The target is Gb|AAF24581.1, from Magnoliopsida.

Target sequence: MATASFRWILQLHRDVPKAARFYAQGLDFSVNVVTLRWAELHSGPIKLALMQSPSNHVAEKGYSSLLSFTVTDINTTVTKLMALGAELDGTIKYEIHGKVAAMKCPDGYMLGLYEAA

Starting minibinder: SESRFERLEKKGDKVLETNEELQAIWAEHNRLMAELESSDSISGQEFLAKVFDFAEKFRTVLHAALAAQ

Predicted structure:
Amino acid sequence: MATASFRWILQLHRDVPKAARFYAQGLDFSVNVVTLRWAELHSGPIKLALMQSPSNHVAEKGYSSLLSFTVTDINTTVTKLMALGAELDGTIKYEIHGKVAAMKCPDGYMLGLYEAA
Amino acid sequence: SESRFERLEKKGDKVLETNEELQAIWAEHNRLMAELESSDSISGQEFLAKVFDFAEKFRTVLHAALAAQ
């Protein structure tokens, strides 16, 4: 049986260390990793991933908070979500590190799916 | 005195400076972003699949590099 579990909320930021400090100092998130390009933080069960966006266009379009899920069978999950009214954004990407997909849900919000290699 | 946050930041920045694979992944990401900024016909949905892929690829290599230190 294919299953899905919460992976993280992915946010795109122009200045990742500044955003990480905001969450760590302002909202008491625990920091696991912080670099110029990528940070990982936790608040209890809430996992937050911060990725640098070099483009103001992306940051200003409101794609800064995206849910992501780890799945055991990405093809089955995509099929199931499409039966529930979601659309596959592009194709499932097959990479050495794993399989990745983006889904557009019925109300227009976007989700990430990841199957580890 | 240096905080835990500052120590983590310095460690992460050093890994980014010295790891060529991370630099190459980021350069490809930057190139794509620059092309999208210069275009008026960008599909936001197809763009996000690439963002998720870059995030997963970058994280995977970053964690391997941090573990090797």

All structures here are computed rather than measured, as is every verdict on whether a swap helps binding, hurts it or leaves it alone.

The first variant combines F5E, E37K and E56T. In the starting binder, F5 rests on target A20, R21, V31 and V34, E37 hydrogen-bonds to S55 and the N56 backbone, and E56 forms a salt bridge with R7 while touching W8, V100 and Y114. Predicted binding is weaker. No reliable bound arrangement emerges, so there are no new contacts to inspect. Putting a charge on the largely nonpolar patch under F5 is a plausible cost, but any of the swaps could contribute.

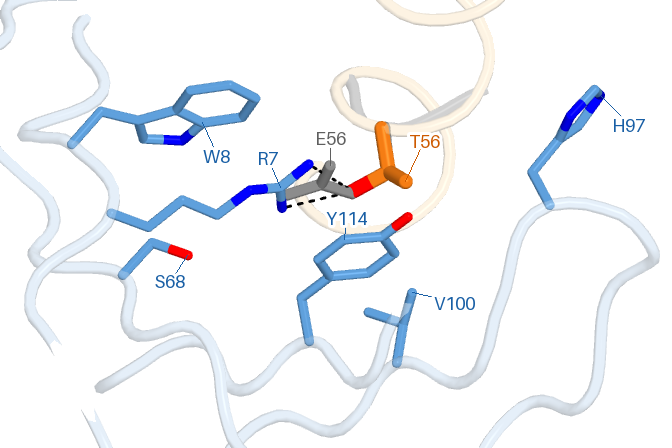
E56T beside target R7, W8, V100 and Y114, with the old side chain gray, the new one orange and target residues blue. The close-ups each come from a single predicted structure, whose polar contacts are dashed; the discussion ignores those that don't recur across predictions.

The starting design remains the parent, meaning the best design so far, and receives L48M in helix 3, where the leucine touches target M110. Predicted binding is essentially unchanged, and the swap is not kept. Methionine holds on to M110 and adds target L66 and a backbone hydrogen bond to D89. Elsewhere, binder E37 loses its bond to target N56 and binder F47 leaves V58, so gains and losses may cancel.

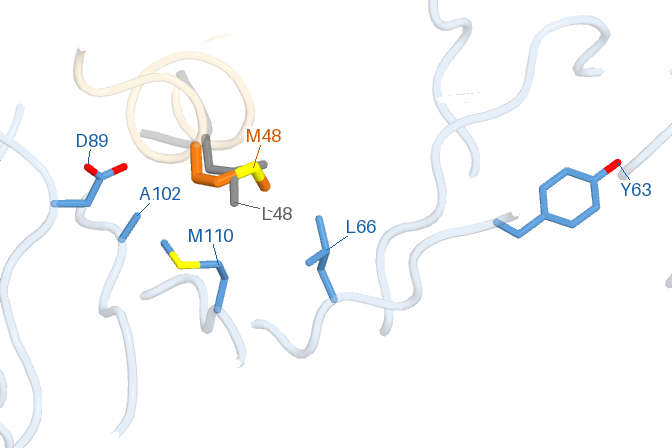
L48M with target L66, D89 and M110.

L8G, F52H and F58D come together. Binder L8 touches target V31, F52 sits among target L10, L66, A102, L111 and G112, and F58 lies against R37 and W38. The variant comes out behind in the prediction and cannot be placed on the target with confidence. Each swap removes hydrophobic surface, and glycine can also loosen a helix, so there are several possible causes.

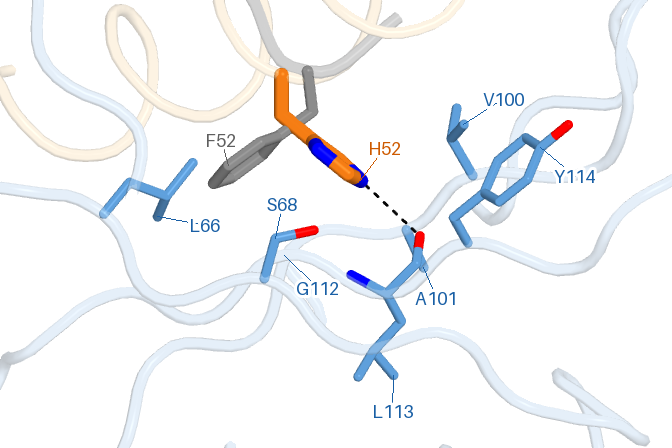
F52H among target L66, S68, V100, G112 and Y114.

Another variant pairs L8W with F52I, changing the binder's contact with target V31 and the ring that lies by target L10, L66 and A102. The predicted effect is negative, and the binding geometry is uncertain. Both new residues are hydrophobic, which suggests that shape matters too: tryptophan may be too bulky, or branched isoleucine a poor substitute for a flat ring.

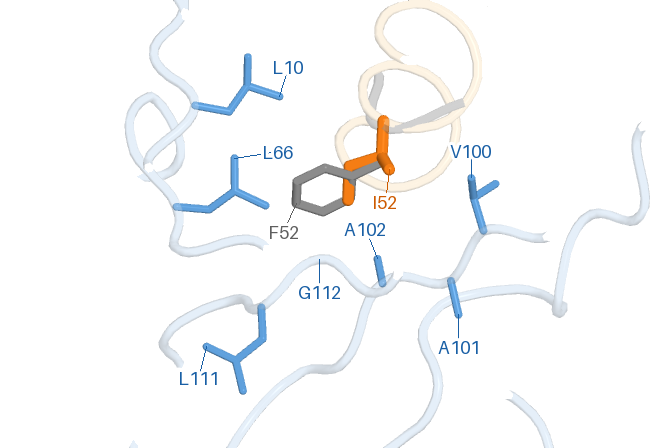
F52I with target L10, L66, A102 and G112.

L8Y and W26D alter the same leucine over target V31 and the helix 2 tryptophan that covers target R37, M51 and Q52. This pair is predicted to weaken binding. There is no trustworthy complex to examine. Aspartate probably cannot replace the broad face of the tryptophan, although the tyrosine may share the blame.

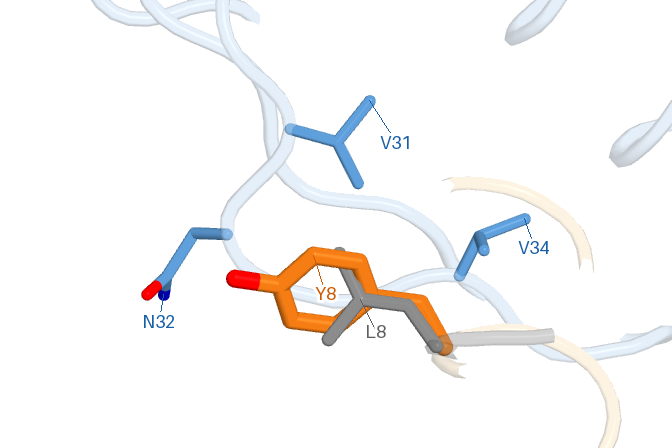
L8Y next to target V31, N32 and V34.

D13N changes a helix 1 aspartate that hydrogen-bonds to the backbone of target L36. The variant is predicted to bind better and becomes the parent. Asparagine keeps that bond and also settles against target T35 and L36, although binder D53 loses its hydrogen bond to H97. Since the swap comes alone, it earns the credit. A neutral amide likely costs less than a carboxylate to pull out of water and tuck against this loop.

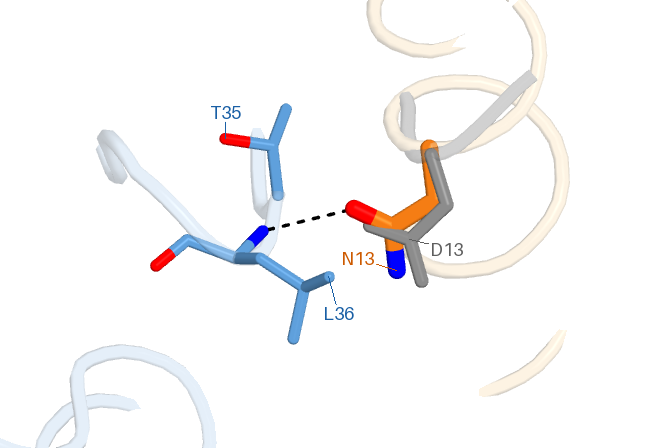
D13N at target T35 and L36.

S38K, S41D and A49S follow. Binder S38 and S41 have no lasting contact with the target, and A49 only grazes D89 and A102. The prediction puts this variant level with the parent, which is retained. K38 and D41 still make no stable contact, while S49 brushes a little more surface, including target T91, K93 and V100. These side chains probably engage too lightly to matter here.

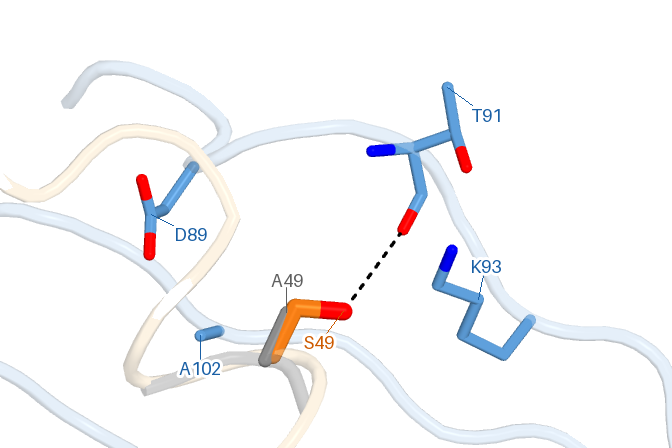
A49S near target D89, T91, K93 and A102.

The next pair is L36F and L48V. Binder L36, in helix 2, hardly reaches target H57, while L48 contacts target L66 and M110. Predicted binding is stronger, and both swaps are carried forward. F36 spreads over target H57, V58, K61 and Y63, and V48 keeps the leucine's partners while adding Y63. Binder Q45 also picks up target K104 and M110, and A55 picks up L10. The larger ring appears to fill space the leucine left open, though its contribution cannot be separated from the valine's.

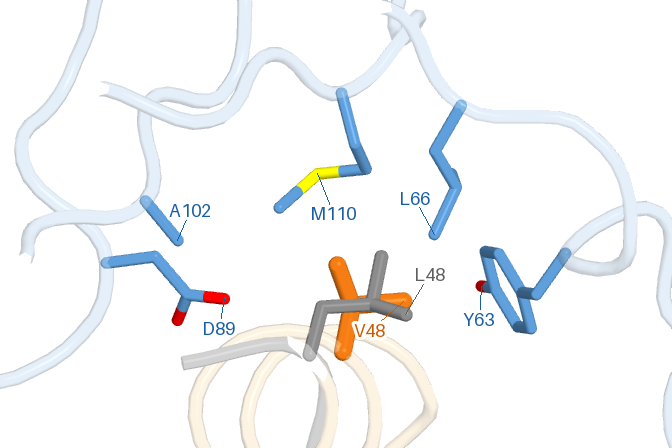
L48V with target Y63, L66 and M110.

G44Y and E56Y put tyrosines into helix 3. Binder G44 just skims target Y63, and E56 pairs with R7 while lying against W8, V100 and Y114. The variant is predicted to bind worse. Y44 now leans on target Y63, while Y56 gives up R7 and W8, reaches E95 and hydrogen-bonds to the H97 and G98 backbones. Meanwhile, binder F36 loses target K61 and V48 loses Y63. The added bulk may displace packing that was already useful.

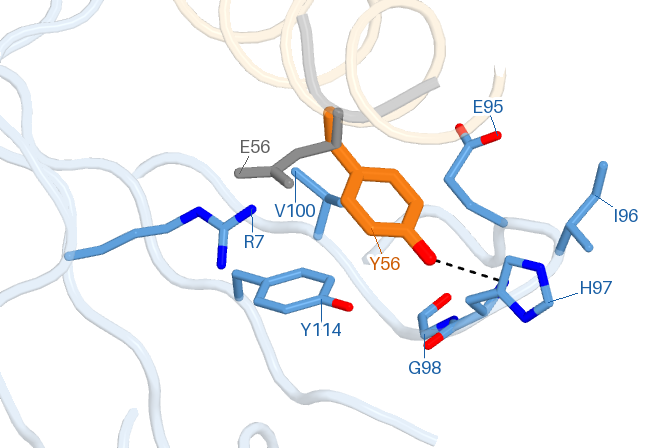
E56Y with target R7, E95, H97, G98 and Y114.

G12A alters a helix 1 glycine that lightly touches target V34 and T35, and F52N replaces the ring nestled among target L10, L66, A102, L111 and G112. The predicted effect is strongly negative. A12 remains at the margin. N52 leaves the hydrophobic site, hydrogen-bonding to target R7 and touching V100 and Y114, and binder L16, W26 and F36 each lose some contact. Loss of the buried ring is the likelier cause, with a new hydrogen bond apparently too little compensation.

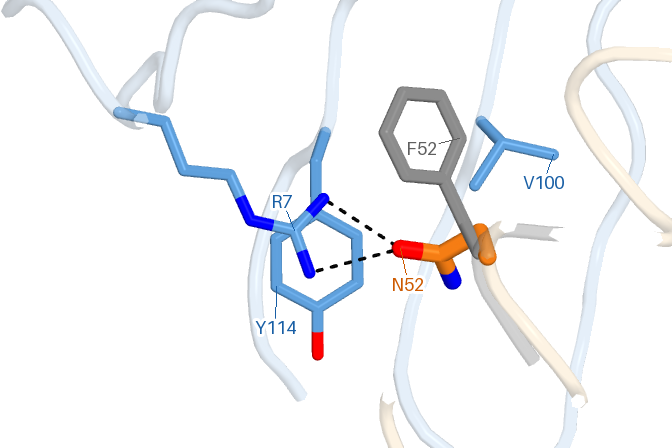
F52N with target R7, V100 and Y114, the old binder overlaid on the new pose.

L16V and E37T shorten two binder side chains: L16 spans target T35, L36 and R37, and E37 lies on S55 and H57. Together they come out behind in the prediction. V16 reaches only T35, and T37 scarcely meets S55. Lost reach is the simplest explanation, and both replacements are also beta-branched, which helices tend to disfavor.

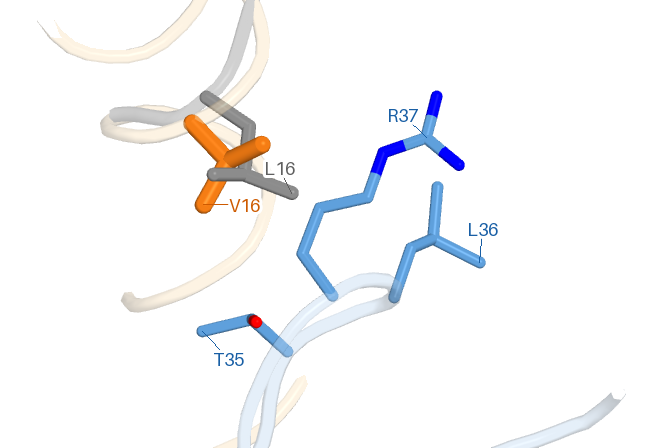
L16V beside target T35, L36 and R37.

W26A, Q45R and F58M are tried together. In the parent, W26 covers target R37, M51 and Q52, Q45 meets D89, K104 and M110, and F58 rests on R37 and W38. Predicted binding is much weaker. A26 retains only R37, M58 retains only W38, and R45 finds no steady partner. Every edited site gives up packing, so the large drop may be cumulative.

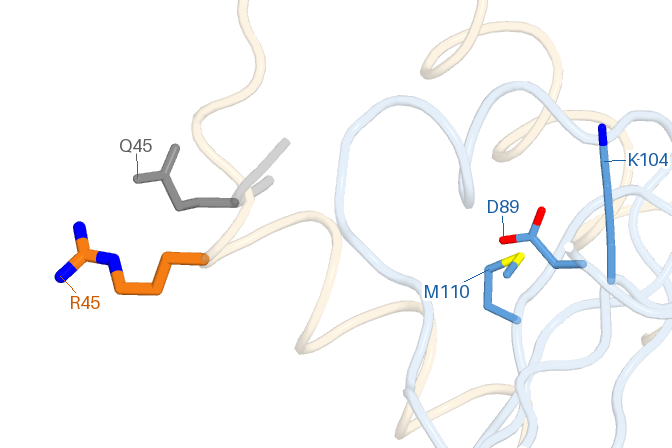
Q45R with target D89, K104 and M110.

L8F and W26E revisit the binder leucine on target V31 and the tryptophan on R37, M51 and Q52. This variant falls far behind in the prediction. F8 adds target N32 and E26 forms a salt bridge with R37, but position 26 no longer touches M51 or Q52. Binder H29 also loses M51, and R4 loses its hydrogen bond to the target V31 backbone. A charge pair seems a poor trade for the tryptophan's packing. That fits the aspartate and alanine variants too, though none changes W26 alone.

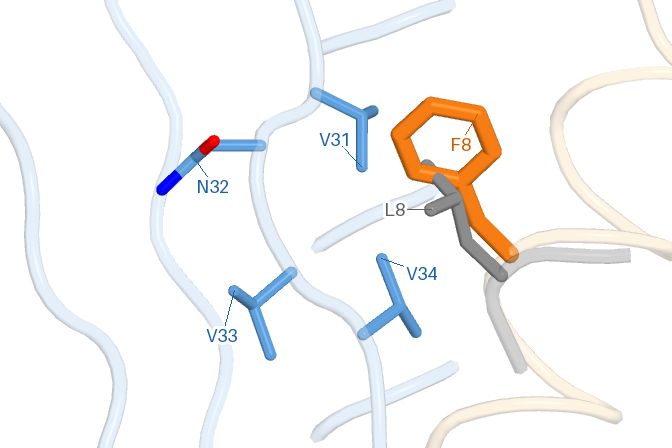
L8F alongside target V31, N32, V33 and V34.

D40G, Q45T and E56K make up the next variant. Binder D40, in a loop, grazes target K61; Q45 contacts D89, K104 and M110; and E56 has its salt bridge with R7 and its packing against W8, V100 and Y114. The combination is predicted to strengthen binding greatly and becomes the parent.

Neither G40 nor K56 holds a steady contact. T45, however, hydrogen-bonds to the backbones of target D89 and A102, including a backbone-to-backbone bond with D89, and fits against T91, I92, K93 and A101. Binder G44 gains a backbone bond to D89 as well, F47 gains Y63 and V48 gains V100, while L16, M33 and F36 shed some contacts. Helix 3 appears to reseat around the threonine, perhaps helped by a more flexible loop, but no swap is tested alone. The salt bridge to target R7 is evidently dispensable in this setting.

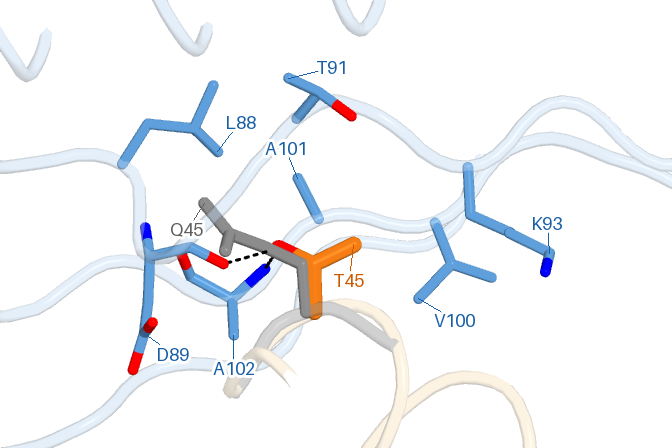
Q45T with target D89, T91, K93, A101 and A102, the old binder overlaid on the new pose.

On this parent come H29G, F52E and R59H. Binder H29 touches target M51, F52 now lies among W8, S68, V100, G112 and Y114, and R59 rests on W38 while pairing with E40. The variant is predicted to bind far worse. G29 loses contact, and H59 is left with a hydrogen bond to E40. E52 forms a salt bridge with target R7 and a hydrogen bond to W8, but abandons the rest of the ring's site. Polar contacts again seem unable to replace packing, though all three swaps could be costly.

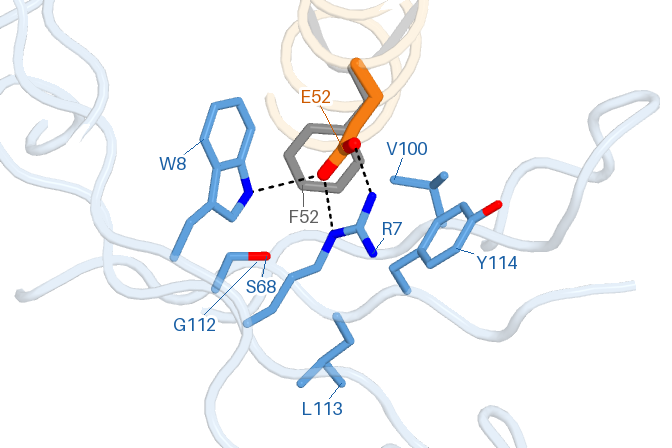
F52E with target R7, W8, V100 and Y114.

F52L changes only the binder ring that sits among target W8, S68, V100, G112 and Y114. The predicted effect is large and negative. Of those partners, leucine keeps just V100, and elsewhere binder A49 loses K93 and F54 loses W38. This isolates position 52: hydrophobicity alone is not enough, probably because the site needs the length and flat face of phenylalanine.

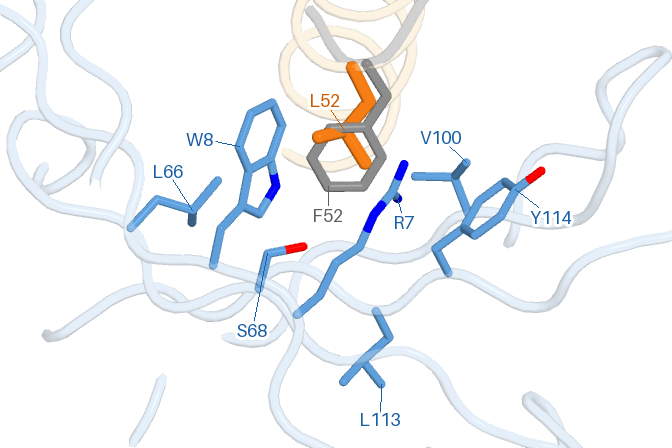
F52L among target W8, S68, V100 and Y114.

F5L and E6D in helix 1 are combined with F52V. Binder F5 covers target A20, R21, V31 and V34, E6 only brushes R21, and F52 occupies its site by W8 and Y114. Predicted binding is weaker, so the parent stands. L5 keeps R21 and V31, D6 gains a salt bridge with R21, and V52 touches only Y114. Shrinking the two aromatic residues likely outweighs the new charge pair. The contacts do not clearly explain why the drop is smaller than for F52L alone.

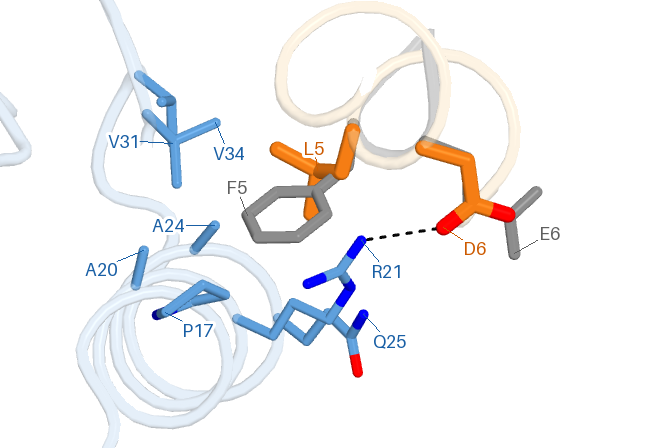
F5L and E6D near target A20, R21, V31 and V34.

The best design overall carries D13N, L36F, D40G, Q45T, L48V and E56K, and is predicted to bind far better than the start, with a confidently modelled interface.

Final sequence: SESRFERLEKKGNKVLETNEELQAIWAEHNRLMAEFESSGSISGTEFVAKVFDFAKKFRTVLHAALAAQ

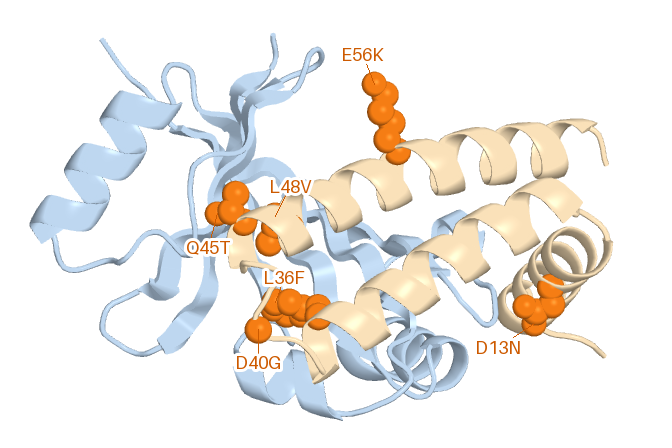
The whole final complex, with the target pale blue, the binder pale orange and side chains that differ from the start as orange spheres.

For this target, the predictions favor a binder with well-fitted aromatic side chains on all three helices. The clearest case is F52, against target W8, V100 and Y114. Combined swaps also support F5 over target A20, R21, V31 and V34, W26 across R37, M51 and Q52, F36 against V58, K61 and Y63, and F58 on W38.

Around those rings, they favor compact, neutral polar residues where the binder meets target backbone: N13 at target L36, and T45 at D89 and A102. The best design also has a small hydrophobic residue at 48, leucines at 8 and 16, and salt bridges from binder E9 to target R21 and from binder R59 to target E40. Position 56 need not be acidic.

The changes to avoid, by these predictions, are shrinking the aromatic residues, even to leucine, and trading their packing for a hydrogen bond or salt bridge. Extra bulk at binder positions 8 and 44 also appears only in variants predicted to bind worse, though always alongside other swaps.